The surface this minibinder covers on PhnG, a phosphonate C-P lyase system protein from Actinomycetes, is a set of strands flanked by loops and helices. No design here has been made or tested, and every structure and binding effect is a prediction.

Target, possibly a single domain: MVTAQESAAYGLAPDERRRAARVLSGATHADLHKLWSNWAEQPEVTYLRAPEAGLVMVQGRIGGTGDRFNLGEATVTRATVLLSGTGIEDVIGTSYVLGSHPDHAGLAAIFDALLLAPEQRARVLAEVIEPLEDGQKERDASAQADARSTVVDFFTVARENE

Starting binder: HDADTYILDLILIDPFDDDDGPSREKYKRLEIPADADDEESLAKLKAQIIKALPKLMEEFFMGASPAGASDELEEEVDTIFDTIDEILEQLAN

The predicted pose of the binder on its target:
């Protein structure tokens, strides 16, 4: 029964887990697949929740008391895995990935679980999270320089100001 | 005084109906001055939604967000904002 809030019980700050989850969600499927394929001593993976795509409704409500209306929708794929064996205690990882990407969600959940395992955490941070995060920062800087989207520009600024 | 501001709750609804989580929706209240014409007020509202939505999604979905999306996910990001943009334009008419 490990939830997203139990990362502190494993000695991982909740903000650090969310940062890692963002990196895994924003990575490419190919990069995650390669990292997993080369992972020495893979634990056993059991899906507690198989990858499932769902439609997130974005709604608005005027005046705090009015009827709701749909503003938009986004597809999100969720997966939940149990990792066991290879000298780790049973640990549960969860992922959400934007779009309909079942293999990506499965891999992201695996690395989320490995991050929560104390024995694997330093390795996951050094070999997976930090390299992927560095690549994402480089893409964000390039996107701003190319002026590809005003939307990307707004998101980058909002994140940094927090 | 109410004519001088818009209040909009921006609400995300969890599609995964398994009833074992504590919360199935999360909202953020946006308050926007309506001291400009309808077109300018709508543009300010859109800018606030674009600013708020990625953070709300990250909080709700453990980092699934339009911000920081890889090239594979760029089309999904564009679709989210195109849909929001279209709906807001309809509300202005």

Each candidate is compared with the baseline, the best design so far.

Problem: What does G63D do in the binder's loop after its first helix?

Solution: It ranks worse, so the baseline stands. Gly63 only grazes the target's Arg22 and Ser25, whereas aspartate forms a salt bridge with Arg18, touches Ala21 and makes a backbone hydrogen bond with Arg22. The binder also shifts. The added contacts do not explain the loss, though the loop may need glycine's flexibility.

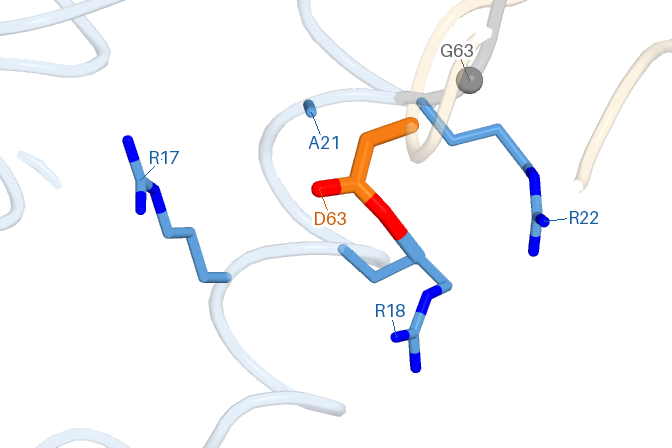
G63D near target Arg17, Arg18, Ala21 and Arg22, with the old side chain gray, the new one orange and target residues blue. Only one of the repeated predictions is pictured each time, with dashes for its possible hydrogen bonds; the text goes by what most predictions agree on, which may be fewer bonds.

Problem: How does I87E, in the second helix, fare?

Solution: It is predicted to be neutral and is not kept. Ile87 rests on the target's Leu71, while glutamate lies against Phe69. The binder resettles so that its Ile80, Thr83 and Ile84 reach Leu71, perhaps compensating.

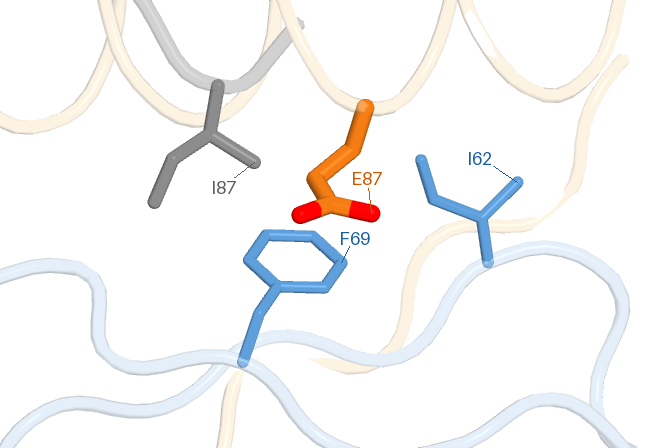
I87E beside target Ile62 and Phe69, with the old binder laid onto the new pose.

Problem: What follows from L12K in the first strand?

Solution: The mutation is predicted to be harmful and is dropped. Leu12 sits against the target's Val58; lysine meets Val56 instead. As the binder moves, its Asp9 loses packing with target Arg61, and its Phe61 leaves Tyr96. A charged group probably suits these nonpolar valines poorly.

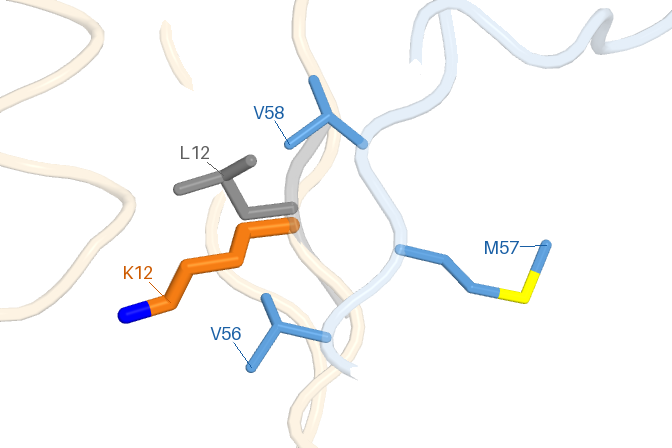
L12K with target Val56, Met57 and Val58.

Problem: What happens with L10N/F61E/G68S/F81M?

Solution: This candidate ranks far worse and is discarded. No reliable binding arrangement emerges. In the baseline, the binder's Leu10, Gly68 and Phe81 only brush the target, but its loop residue Phe61 lies against Val56 and Tyr96. Replacing that ring with a charge is a plausible cause, though no mutation is isolated.

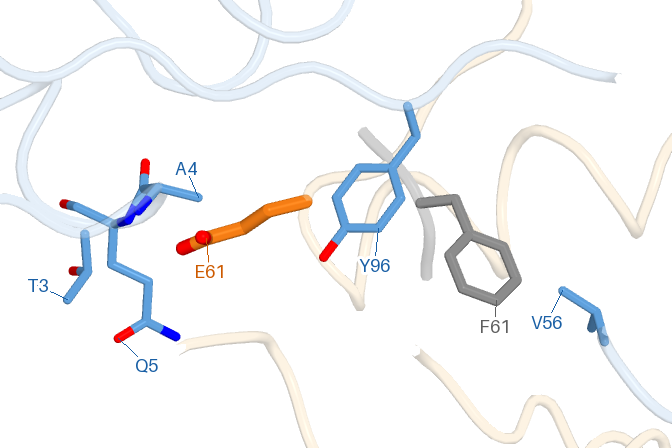
F61E laid onto the earlier design's pose, with target Thr3, Ala4, Gln5, Val56 and Tyr96.

Problem: What is the effect of I80H in the second helix?

Solution: It is predicted to be harmless, with no gain, and the baseline stays. Ile80 contacts the target's Ala74 and Leu98. In a shifted arrangement, histidine leans on Leu71 and the binder's Ile87 reaches Phe69, so one set of contacts seems to replace another.

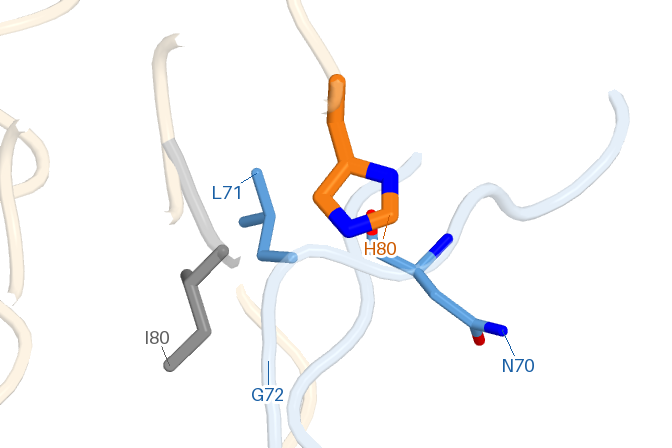
I80H by target Asn70, Leu71 and Gly72, with the old binder laid onto the new pose.

Problem: How does L73F, early in the second helix, compare?

Solution: It ranks better and becomes the baseline. Leu73 only skims the target, while phenylalanine nestles against its Leu98, Val151 and Phe155. The larger ring probably fills a hydrophobic space that leucine leaves open. The binder repositions, bringing its Glu58 against target Arg22, its Ala64 onto Leu98, and its Ser65 into a hydrogen bond with Ser25.

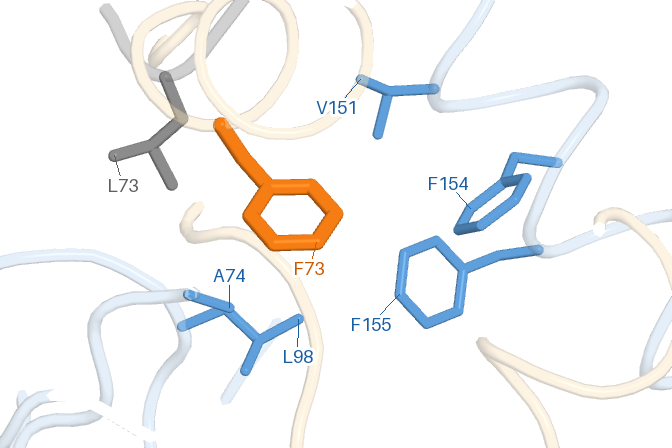
L73F among target Ala74, Leu98, Val151, Phe154 and Phe155, with the old binder laid onto the new pose.

Problem: What comes of L10Y/I13A/G68A/E74D?

Solution: The set is predicted to be deleterious and is not adopted. The binder's Tyr10 gains packing with target Val58 and Leu71, and its Ala68 with Ala27 and Thr28. However, Ala13 keeps only its backbone bond to Met57, losing isoleucine's packing with Met57 and Gln59, and the shorter Asp74 lets go of Val151. These losses may outweigh the gains.

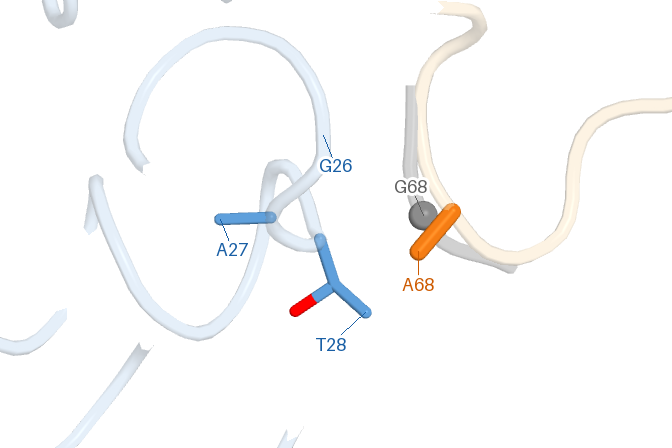
G68A beside target Gly26, Ala27 and Thr28.

Problem: What does I7F do in the first strand?

Solution: It ranks worse, so Ile7 stays. Both residues make the same backbone hydrogen bond with the target's Gly63, and the contacts leave the difference unexplained.

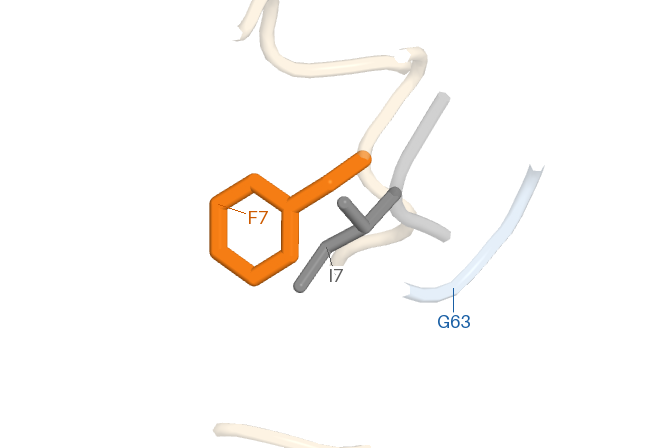
I7F next to target Gly63.

Problem: How does E58Y/A64Y/S65E/F73L fare?

Solution: It is predicted to be very harmful, and the baseline holds. The binder shifts, and none of the new residues keeps a stable hold on the target. Gone are Glu58's salt bridge to target Arg22, Ala64's fit against Tyr96 and Leu98, and Ser65's hydrogen bonds to Ser25 and Leu98. Reverting Phe73 removes an earlier gain, but blame cannot be divided among the mutations.

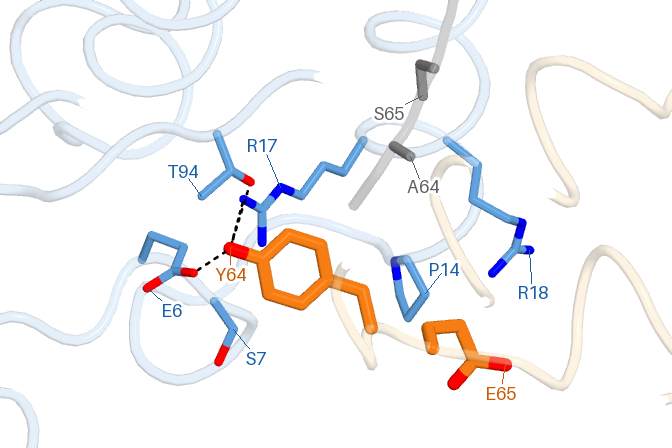
A64Y/S65E with target Glu6, Ser7, Pro14, Arg17, Arg18 and Thr94, the old binder laid onto the new pose.

Problem: What about I87K in the second helix?

Solution: The candidate ranks far worse and is set aside. Lysine touches the target's Phe69, as Ile87 now does, but the binder moves: its Leu8 leaves Gly60 and its Ser65 leaves Ser25. Glutamate was tolerated here on an earlier baseline, so charge as such is an insufficient explanation. The sign of the charge may matter.

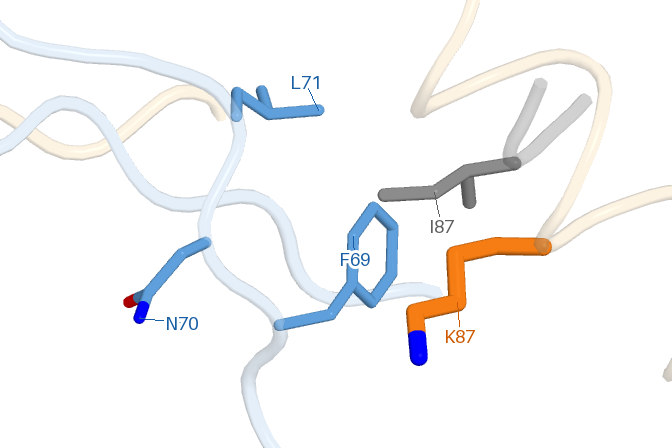
I87K near target Phe69, Asn70 and Leu71.

Problem: What results from E25M/I50T/E58I/V77I?

Solution: Together they rank worse and are not kept. The binder's Glu25, in the second strand, loses its salt bridge to target Arg68. Its Glu58, in the first helix, loses one to Arg22, with isoleucine resting on Arg18 instead. Ile77 gains contact with target Phe154, which Thr50, like Ile50, hardly reaches. Removing acids that face arginines is a likely cost, though untested alone.

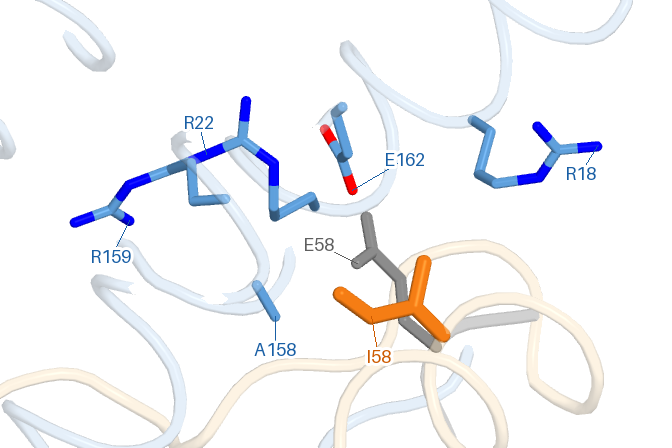
E58I with target Arg18, Arg22, Ala158, Arg159 and Glu162.

Problem: What is the effect of L8F in the first strand?

Solution: It is predicted to be beneficial and joins the baseline. Leu8 lies against the target's Gly60, and phenylalanine extends that contact to Ile62 and Phe69, apparently covering more nonpolar surface. Elsewhere, the binder's Val77 reaches target Val151, while its Ile11 loses Arg61.

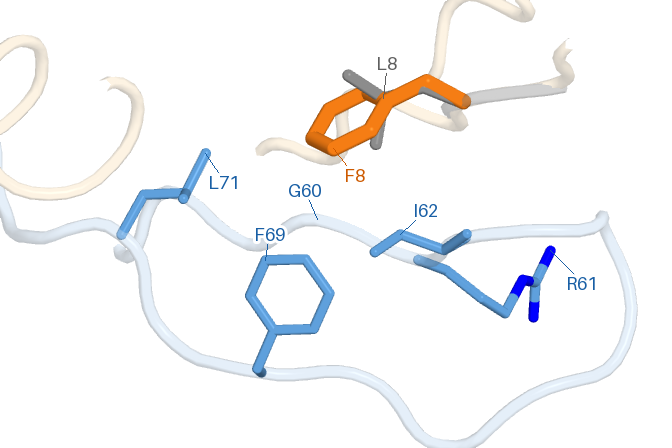
L8F among target Gly60, Arg61, Ile62, Phe69 and Leu71.

Problem: How does S65Q/E76Q/L88I/A92N compare?

Solution: It ranks better, and all four mutations carry forward. In the loop, Gln65 retains serine's hydrogen bonds to target Ser25 and Leu98, adds one to Arg159, and reaches Arg22 and Gly26. In the second helix, Gln76 preserves glutamate's hydrogen bonds to target Thr75, while positions 88 and 92 make no lasting contact before or after. The binder's Met57 also gains target Ala74 and Leu98, though some packing elsewhere is lost. Glutamine's longer reach at 65 may help, but its contribution is not isolated.

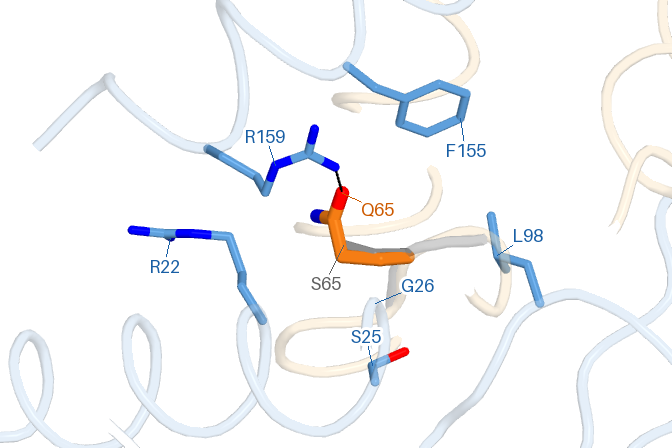
S65Q with target Arg22, Ser25, Gly26, Leu98, Phe155 and Arg159.

Problem: What does I13L do in the first strand?

Solution: The ranking is essentially unchanged, and Ile13 remains. Leucine, similar in size and hydrophobicity, keeps the backbone bond to target Met57 and the packing with Met57 and Gln59.

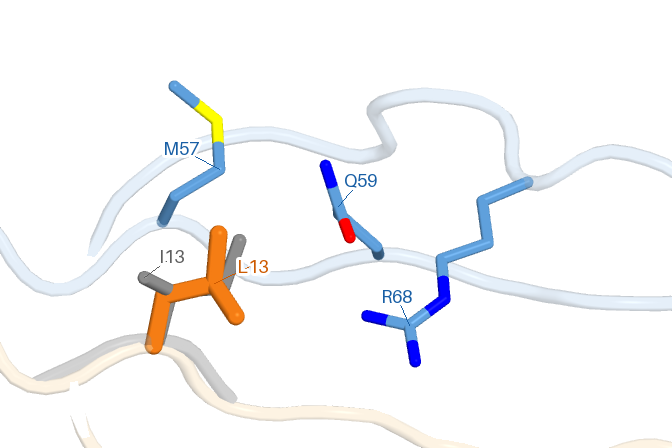
I13L beside target Met57, Gln59 and Arg68.

Problem: What follows from D18G, in the loop after the first strand?

Solution: It is predicted to be neutral, leaving the baseline as it is. Glycine gives up Asp18's salt bridge with target Arg78, which suggests that this pair contributes little.

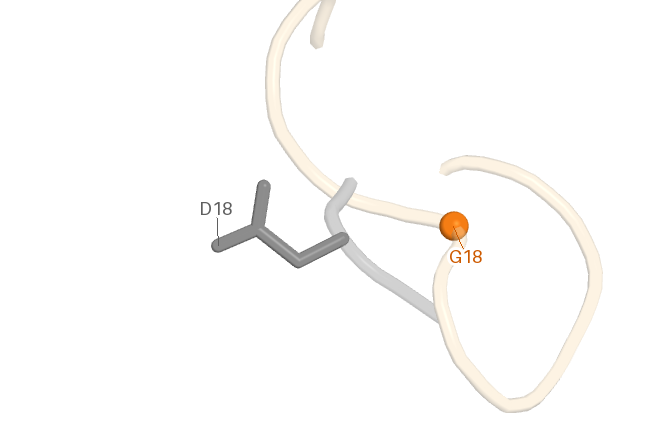
D18G with the old binder laid onto the new pose and no target residue close enough to draw.

The best design carries L8F/S65Q/L73F/E76Q/L88I/A92N and ranks far better than the start, with a confidently predicted interface.

Final binder: HDADTYIFDLILIDPFDDDDGPSREKYKRLEIPADADDEESLAKLKAQIIKALPKLMEEFFMGAQPAGASDEFEEQVDTIFDTIDEIIEQLNN

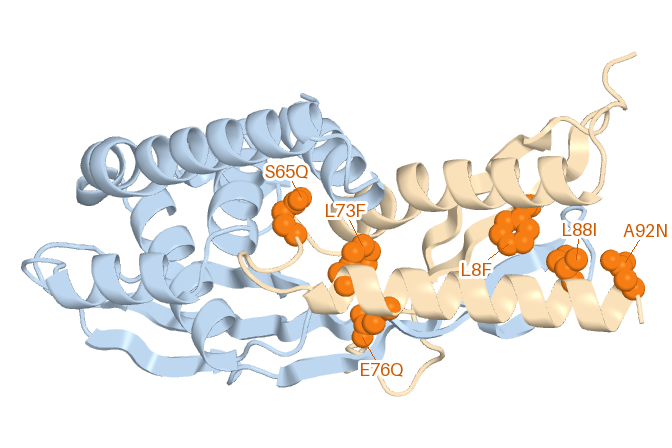
The final complex, with the target pale blue, the binder pale orange and side chains that differ from the start as orange spheres.

The predictions favor a binder whose first strand pairs, backbone to backbone, with the target's Met57, Gln59, Arg61 and Gly63. The clearest gains come from phenylalanine at binder position 8, against Ile62 and Phe69, and at 73, against Leu98 and Phe155. Leucine suits binder position 12, over the target's valines, and either isoleucine or leucine suits 13.

Evidence from grouped mutations, which is less certain, favors an aromatic ring at binder position 61, acids at 25 and 58 facing target arginines, a small residue at 64 and glutamine at 65. The predictions argue against lysine at binder positions 12 and 87, phenylalanine at 7, and aspartate in place of the binder's Gly63, even though it adds a salt bridge.